Interviewer: The target is the protein component of ribonuclease P from Floricoccus: MKKSYRIKSSQDFQRILGKKDTFANRKFVIYKDEASEKHYRVGISVGKKIGNAVTRNRVKRLVRHSLMEFSPNIENFDFLVIVRVGVEDLDFTEIKKNLKHALKHAEIYRDGDLS

The starting binder is a nanobody: QVQLVESGGGSVQAGGSLRLSCAASGYTSSIDTVAWFRQAPGKGDERVAVINTLIDFPNYADSVKGRFTISQDNAKNTVYLQMNSLKPEDTALYYCASARASMGGLRYDNWGQGTQVTVSS

Modelled complex:
């Protein structure tokens, strides 16, 4: 994922976390704000409640891979993907399914003709 | 159901410190955000500090930045407000609230009853 597509700054987190536009399912919370660029930007955050560093890095890697796969279907927004406890028990297929579900409800993911 | 109970309030001289606690019980896995509010006599409610408990990310009102610190202890299901360099203007009923993310934003669905903080000159 290109560095320009990443949200890392505390100022961006503060801005996006302050927005009313949120969606959640059992594994993910999505915060959304209008795009700051002519393409989407995404921040991934895996909190310490999820587990040790190995567990958190695995979850972050699988979420990142899912977003790369979804990239052609992602609308232009600035958004944060925050994980809930229980995500660490999911395999890659389950992570993709649950993340896509959350992104669809947040109106960030749009199905394409080449599904 | 989530229940919130504040503690740690009291009286202190200007320049002093207090630490407030917000202990959560019940189905606390549904909590995404905890905020501290205060209500001074004759004034409306002010949200002074917020923590996104999922990612341990704090935010503060300008009136308390640099003096107050919000933090959490996941093992105890407790959120703290460390208040340093207290001023008489900080005198208020302090109460915590919790929210879960939903469609359309954060809704503070659970509220504590509050703990009084009094700062004398």
């Amino acid at each position: 994922m290109k560095k320009s597509y990443r949200i890392k700054s505390s100022q961006d987190f503060q801005r996006i976390l302050g927005k009313k536009d949120t969606f959640a399912n059992r594994k993910f919370v999505i915060y959304k704000d209008e795009a700051s660029e002519k393409h989407y930007r995404v921040g991934i955050s895996v909190g310490k409640k999820i587990g040790n560093a190995v567990t958190r890095n695995r979850v972050k890697r699988l979420v990142r891979h899912s977003l790369m796969e979804f990239s052609p279907n992602i609308e232009n927004f600035d958004f944060l993907v925050i994980v809930r406890v229980g995500v660490e028990d999911l395999d890659f297929t389950e992570i993709k399914k649950n993340l896509k579900h959350a992104l669809k409800h947040a109106e960030i993911y749009r199905d394409g003709d080449l599904s | 159901q989530v229940q919130l109970v504040e503690s740690g309030g009291g009286s202190v001289q200007a320049g002093g410190s207090l630490r407030l606690s917000c202990a959560a019980s019940g189905y606390t896995s549904s909590i995404d955000t905890v905020a501290w509010f205060r209500q001074a006599p004759g004034k409306g409610d002010e949200r002074v500090a917020v923590i996104n408990t999922l990612i341990d990310f704090p935010n503060y009102a300008d009136s308390v930045k640099g003096r107050f610190t919000i933090s959490q202890d996941n093992a105890k299901n407790t959120v703290y407000l460390q208040m340093n360099s207290l001023k008489p203007e900080d005198t208020a009923l302090y109460y915590c609230a919790s929210a879960r993310a939903s469609m359309g934003g954060l809704r503070y669905d659970n509220w504590g009853q509050g703990t009084q903080v009094t700062v004398s000159s």

How does it sit?

Designer: Every structure and binding effect here is a computed estimate, not a measurement. Numbering runs sequentially along each chain, without an antibody scheme.

In CDR2, Leu54, Ile55 and Phe57 cover a largely hydrophobic target patch around Phe13, Leu17 and Ile82. The binder's Asn52 and Asn59 hydrogen-bond to target Tyr31 and Gln14, respectively. Asp32 in CDR1 forms a salt bridge with target Arg84. In CDR3, Arg100 lies near that same arginine, and Met103 rests on target Phe23.

Interviewer: Good or bad for binding: Asp32→Tyr?

Designer: Very bad, the prediction says. Tyrosine is bulky and neutral, so it cannot reproduce the salt bridge to target Arg84. That is a plausible cause, though the candidate has no reliable pose to inspect.

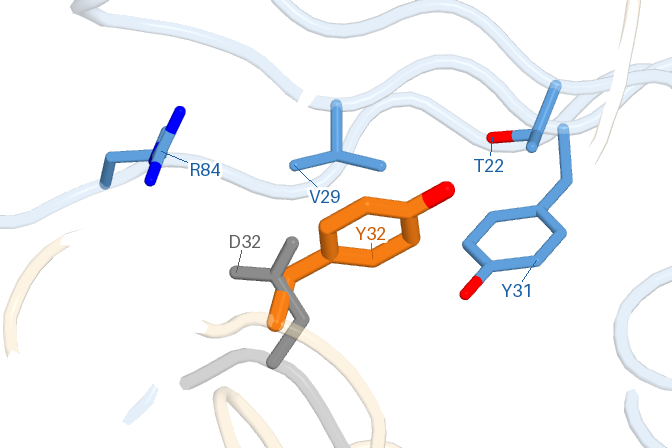
Asp32→Tyr, with the old side chain gray, the new one orange, and target Thr22, Val29, Tyr31 and Arg84 blue. Throughout, dashed lines are the polar contacts of just the one model drawn; the text follows the consensus of the predictions, so the two can differ.

Interviewer: Does binding survive Asn52→Asp intact?

Designer: No, predicted binding weakens sharply. Asparagine hydrogen-bonds to target Tyr31, while the aspartate candidate cannot be placed with confidence. The shapes are similar, which suggests that a negative charge is costly beside the hydrophobic patch.

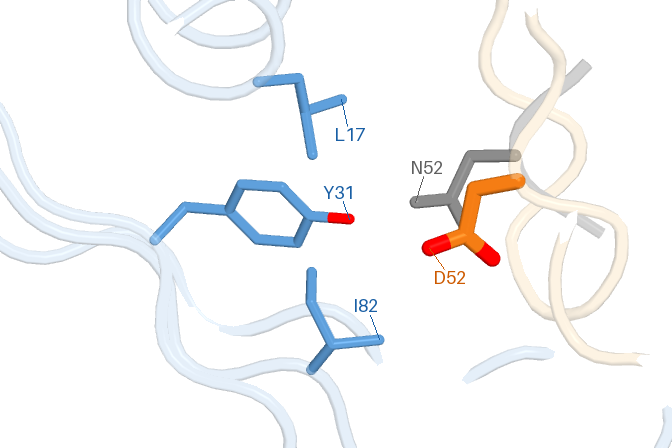
Asn52→Asp, with target Leu17, Tyr31 and Ile82.

Interviewer: Does Asn59→Leu improve complementarity at the interface?

Designer: Yes, modelled binding improves. Leucine gives up the hydrogen bond to target Gln14 but still lies against that residue, and also reaches target Leu17. The added nonpolar contact seems to outweigh the lost bond. This candidate becomes the incumbent, the best design so far and the base for further changes.

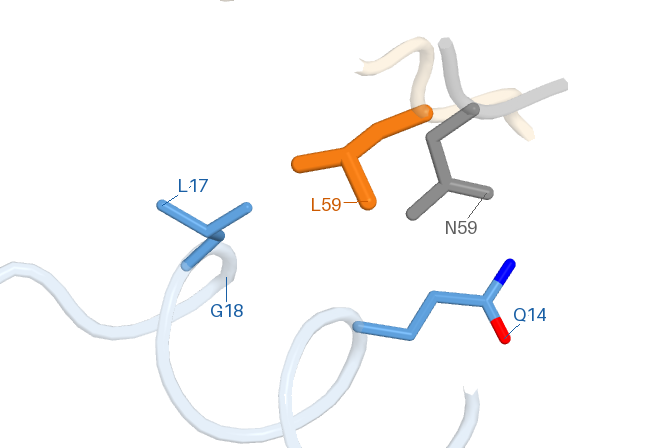
Asn59→Leu, with target Gln14, Leu17 and Gly18.

Interviewer: Will the target be bound less tightly after Asp32→Glu with Ile55→Tyr?

Designer: Yes, far less tightly in the prediction, and no dependable pose emerges. Glutamate lengthens the side chain that pairs with target Arg84, while tyrosine puts a large ring where isoleucine fits against target Phe13, Ser45 and Ile82. Either could spoil the fit, and this candidate cannot separate them.

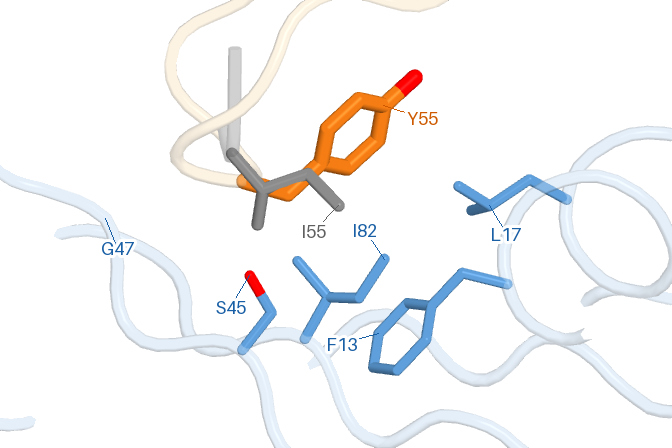
Ile55→Tyr, with target Phe13, Leu17, Ser45, Gly47 and Ile82.

Interviewer: Would Thr33→Tyr count as an affinity-maturing change?

Designer: No, it severely erodes predicted affinity. This CDR1 threonine only grazes target Tyr31, and with tyrosine the binder's placement becomes uncertain. So faint a contact explains little, though there may be no room for an aromatic ring.

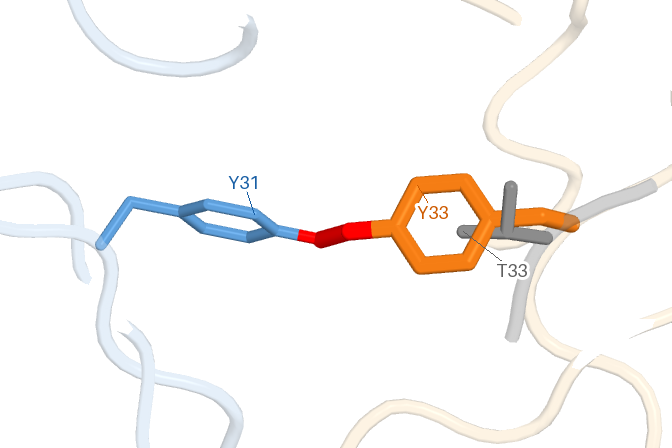
Thr33→Tyr, with target Tyr31.

Interviewer: With Ala101→Ile and Gly104→Thr in CDR3, does the binder still hold on as well?

Designer: Yes, and it is expected to hold on better. Alanine contacts target Val29, whereas isoleucine spreads across Thr22, Phe23, Ala24, Val29 and Tyr31 on the target's strands, and its backbone hydrogen-bonds to target Arg84. The binder's Ser102 and Met103 gain backbone-to-backbone hydrogen bonds with target Ala24, and Met103 also meets target Asn25.

Binder Gly104 brushes target Lys20 and Thr22, while the threonine finds no lasting partner. The contacts suggest that isoleucine fills available space, but threonine could help shape the loop, and neither is tested alone. Both pass into the incumbent.

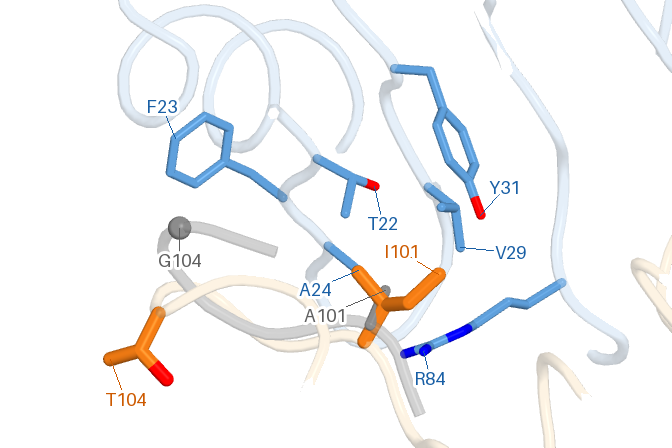
Ala101→Ile and Gly104→Thr, with target Thr22, Phe23, Ala24, Val29, Tyr31 and Arg84.

Interviewer: Is Asn52→Val good or bad for binding?

Designer: Good, as computed. In the incumbent, this asparagine only skims target Leu17, Tyr31 and Ile82, and valine settles against that leucine. Together with the aspartate result, this suggests that the site favors a small nonpolar group, which is easier to shield from water. Val52 is carried forward.

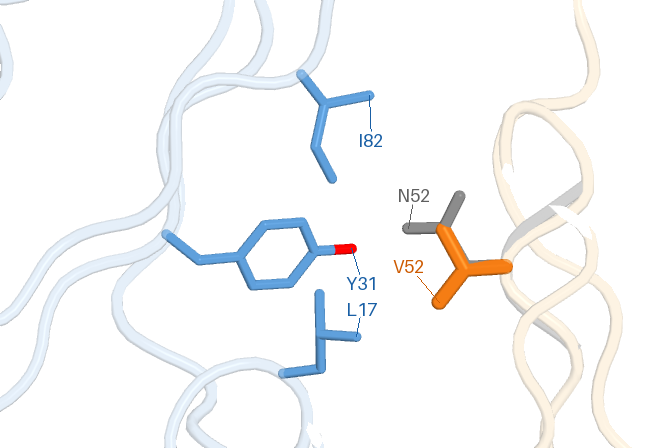
Asn52→Val, with target Leu17, Tyr31 and Ile82.

Interviewer: Does binding come through Leu54→Asp intact?

Designer: No, it is predicted to weaken greatly. Leucine lies against target Ile82, and the aspartate candidate yields no trustworthy pose. A carboxylate there would probably shed water without a compensating interaction, besides losing the hydrophobic contact.

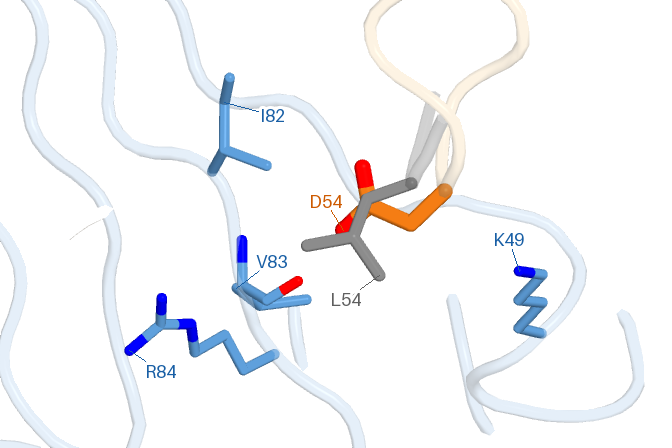
Leu54→Asp laid onto the earlier design's pose, with target Lys49, Ile82, Val83 and Arg84.

Interviewer: Does Arg100→Lys make the interface more complementary?

Designer: No, modelled binding is about the same. Lysine, like arginine, puts a positive charge near target Arg84, so any repulsion presumably remains. The incumbent keeps Arg100.

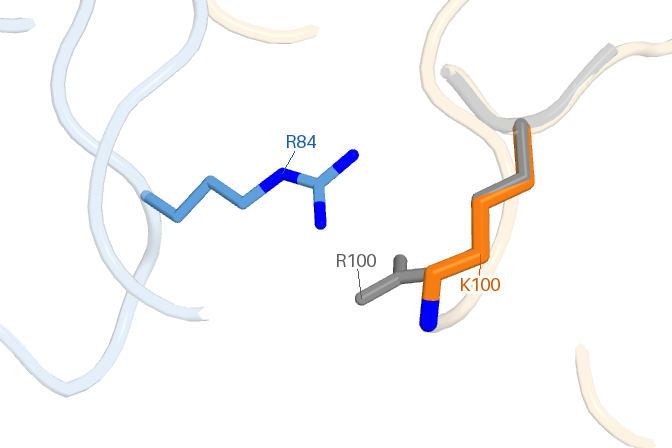
Arg100→Lys, with target Arg84.

Interviewer: Will the target be held less tightly after Asp32→Glu with Leu54→Ile?

Designer: Yes, much less tightly, by the prediction. Yet glutamate keeps the salt bridge to target Arg84, and isoleucine still meets target Ile82. Binder Leu106 loses its contact with target Thr22, but that hardly explains so large a drop. Both candidates containing Glu32 fare badly, which casts suspicion on it without isolating it.

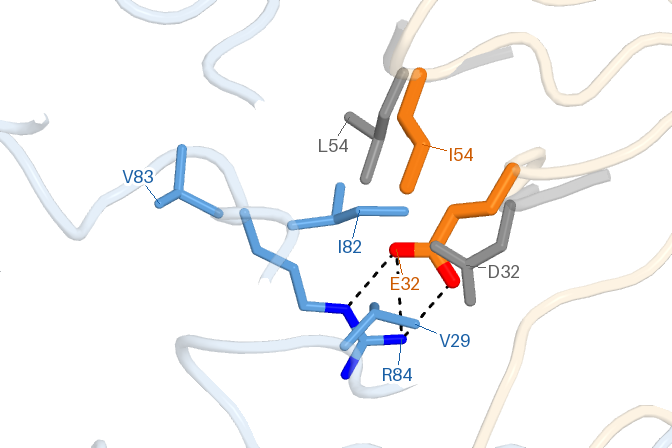
Leu54→Ile and Asp32→Glu, with target Val29, Ile82, Val83 and Arg84.

Interviewer: Would Met103→Gly mature affinity?

Designer: No, it lowers computed affinity. Methionine lies against target Ala24, Asn25, His101 and His105, with backbone hydrogen bonds to Ala24 and His105. Glycine keeps only the bond to Ala24.

Nearby, binder Ser102 loses its bond to target Ala24, and binder Ile101 and Leu106 let go of target Phe23 and Thr22, respectively. Binder Gly105 gains hydrogen bonding to target Thr22, apparently too little to offset the missing side chain and a more flexible loop.

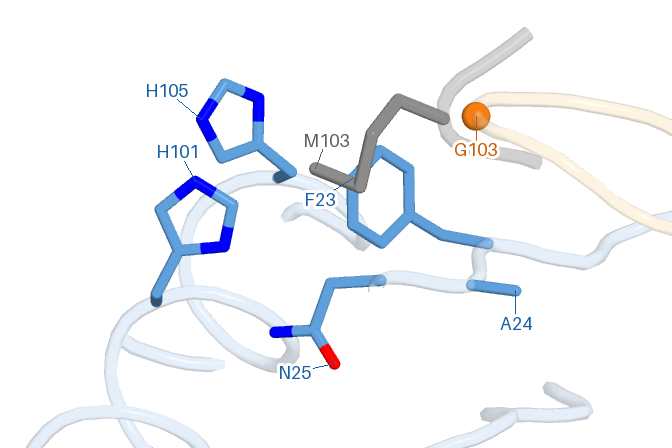
Met103→Gly, with target Phe23, Ala24, Asn25, His101 and His105.

Interviewer: Does the Asp32→Gln candidate hold onto the target as well as the incumbent?

Designer: No, its predicted hold is far weaker. The neutral amide hydrogen-bonds to target Tyr31 in place of the salt bridge to target Arg84. CDR3 contacts shift too: binder Ile101 leaves target Thr22, Phe23 and Ala24 and leans on Arg84, while binder Met103 picks up target Phe23. The charge pair may therefore help position the neighboring loop.

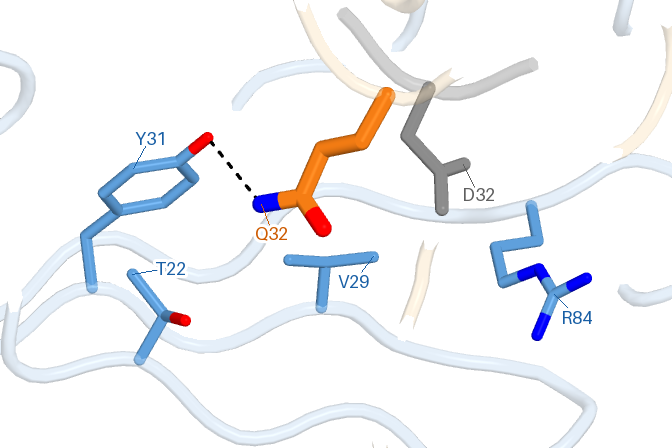
Asp32→Gln, with target Thr22, Val29, Tyr31 and Arg84.

Interviewer: Good or bad for binding: Phe57→Tyr?

Designer: Neither, in the prediction. Both rings rest on Phe13, Gln14 and Leu17 of a target helix. The new hydroxyl hydrogen-bonds to target Ser10, while binder Val52 loses touch with target Leu17. Gain and loss may cancel, or the new bonding may merely replace bonds to water. Phe57 stays.

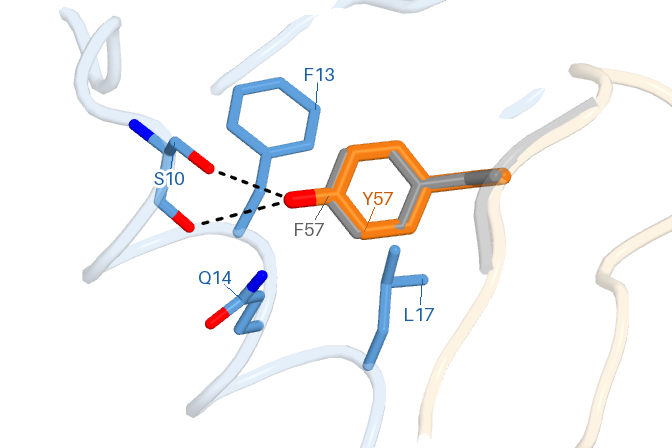
Phe57→Tyr, with target Ser10, Phe13, Gln14 and Leu17.

Interviewer: Does binding survive Ser102→Asp intact?

Designer: Yes, it is expected to stay about level. Either residue pairs its backbone with that of target Ala24, which probably explains why the side chain matters little here. The incumbent retains serine.

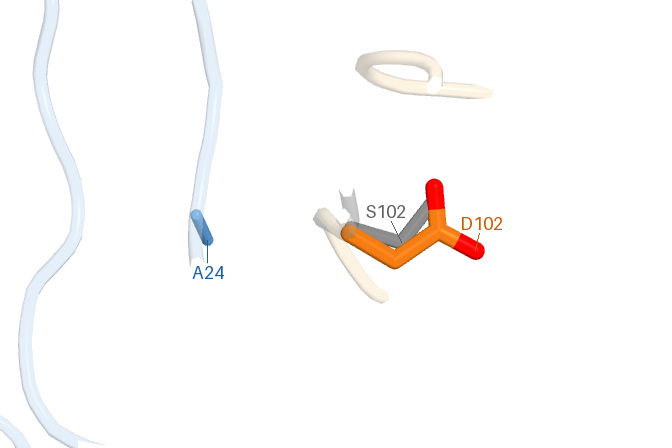
Ser102→Asp, with target Ala24.

Interviewer: Does Asp32→Ser improve the fit with the target?

Designer: No, modelled binding worsens greatly. Short, uncharged serine loses the salt bridge to target Arg84 and makes no stable contact of its own. Backbone hydrogen bonds also disappear, from binder Ile101 to target Arg84 and from binder Ser102 and Met103 to target Ala24. Again, the aspartate appears to support CDR3.

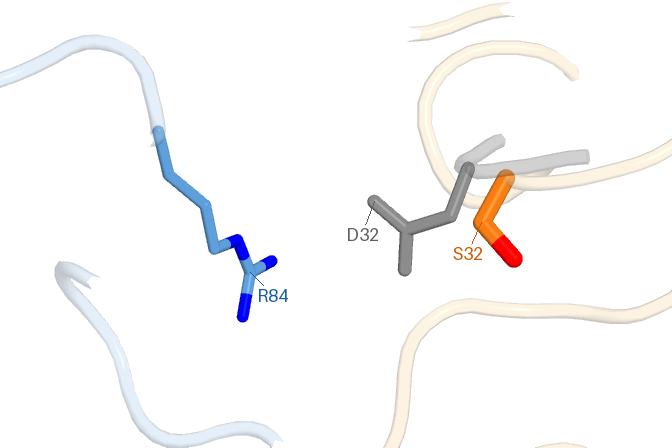
Asp32→Ser, with target Arg84.

Interviewer: Will the target be bound less tightly after Met103→Leu?

Designer: No, about equally tightly, as computed. Leucine keeps the backbone bond to target Ala24 and the packing against target Asn25, His101 and His105, though not the packing on Ala24 or the bond to His105. Set beside glycine, this suggests that a sizeable nonpolar side chain is enough. Met103 stays.

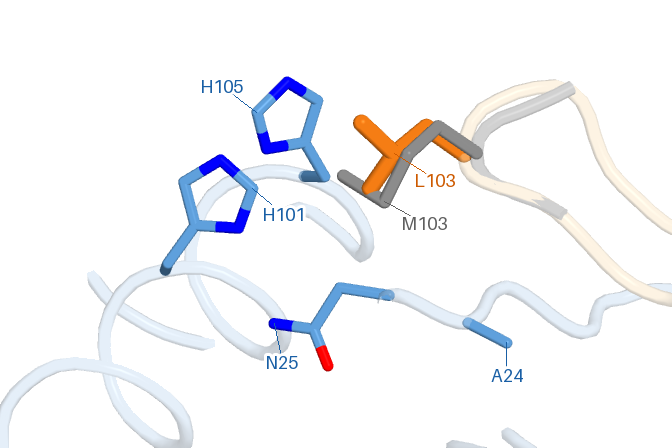
Met103→Leu, with target Ala24, Asn25, His101 and His105.

Interviewer: Which design comes out best overall?

Designer: The incumbent carrying Asn52→Val, Asn59→Leu, Ala101→Ile and Gly104→Thr. It is predicted to bind far better than the starting design, and its interface is modelled with confidence.

Its sequence is: QVQLVESGGGSVQAGGSLRLSCAASGYTSSIDTVAWFRQAPGKGDERVAVIVTLIDFPLYADSVKGRFTISQDNAKNTVYLQMNSLKPEDTALYYCASARISMTGLRYDNWGQGTQVTVSS

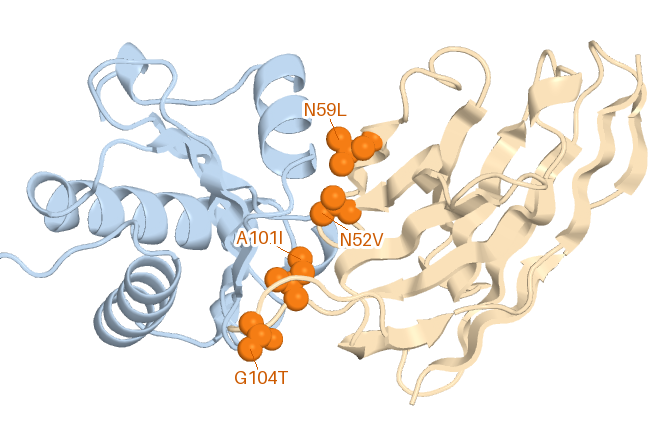
The whole final complex, with the target pale blue, the binder pale orange, and side chains that differ from the start as orange spheres.

Interviewer: What does this target want from a binder?

Designer: The predictions favor aspartate at binder position 32, paired with target Arg84. In CDR2 they favor a nonpolar face: Val52 and Leu59 against target Leu17, Leu54 and Ile55 against target Ile82, and phenylalanine or tyrosine at 57 along the target helix.

In CDR3 they favor Ile101 across the target's strands, seen only together with Thr104, and backbone pairing from binder positions 102 and 103 to target Ala24. Methionine or leucine suits 103, serine or aspartate suits 102, and arginine and lysine do about equally well at 100.

They argue against neutral replacements for Asp32, negative charge at binder positions 52 or 54, tyrosine at 33 and glycine at 103. Glutamate at 32 combined with either Tyr55 or Ile54 is also disfavored, so keeping charge and hydrophobic character may not be enough when the shape changes.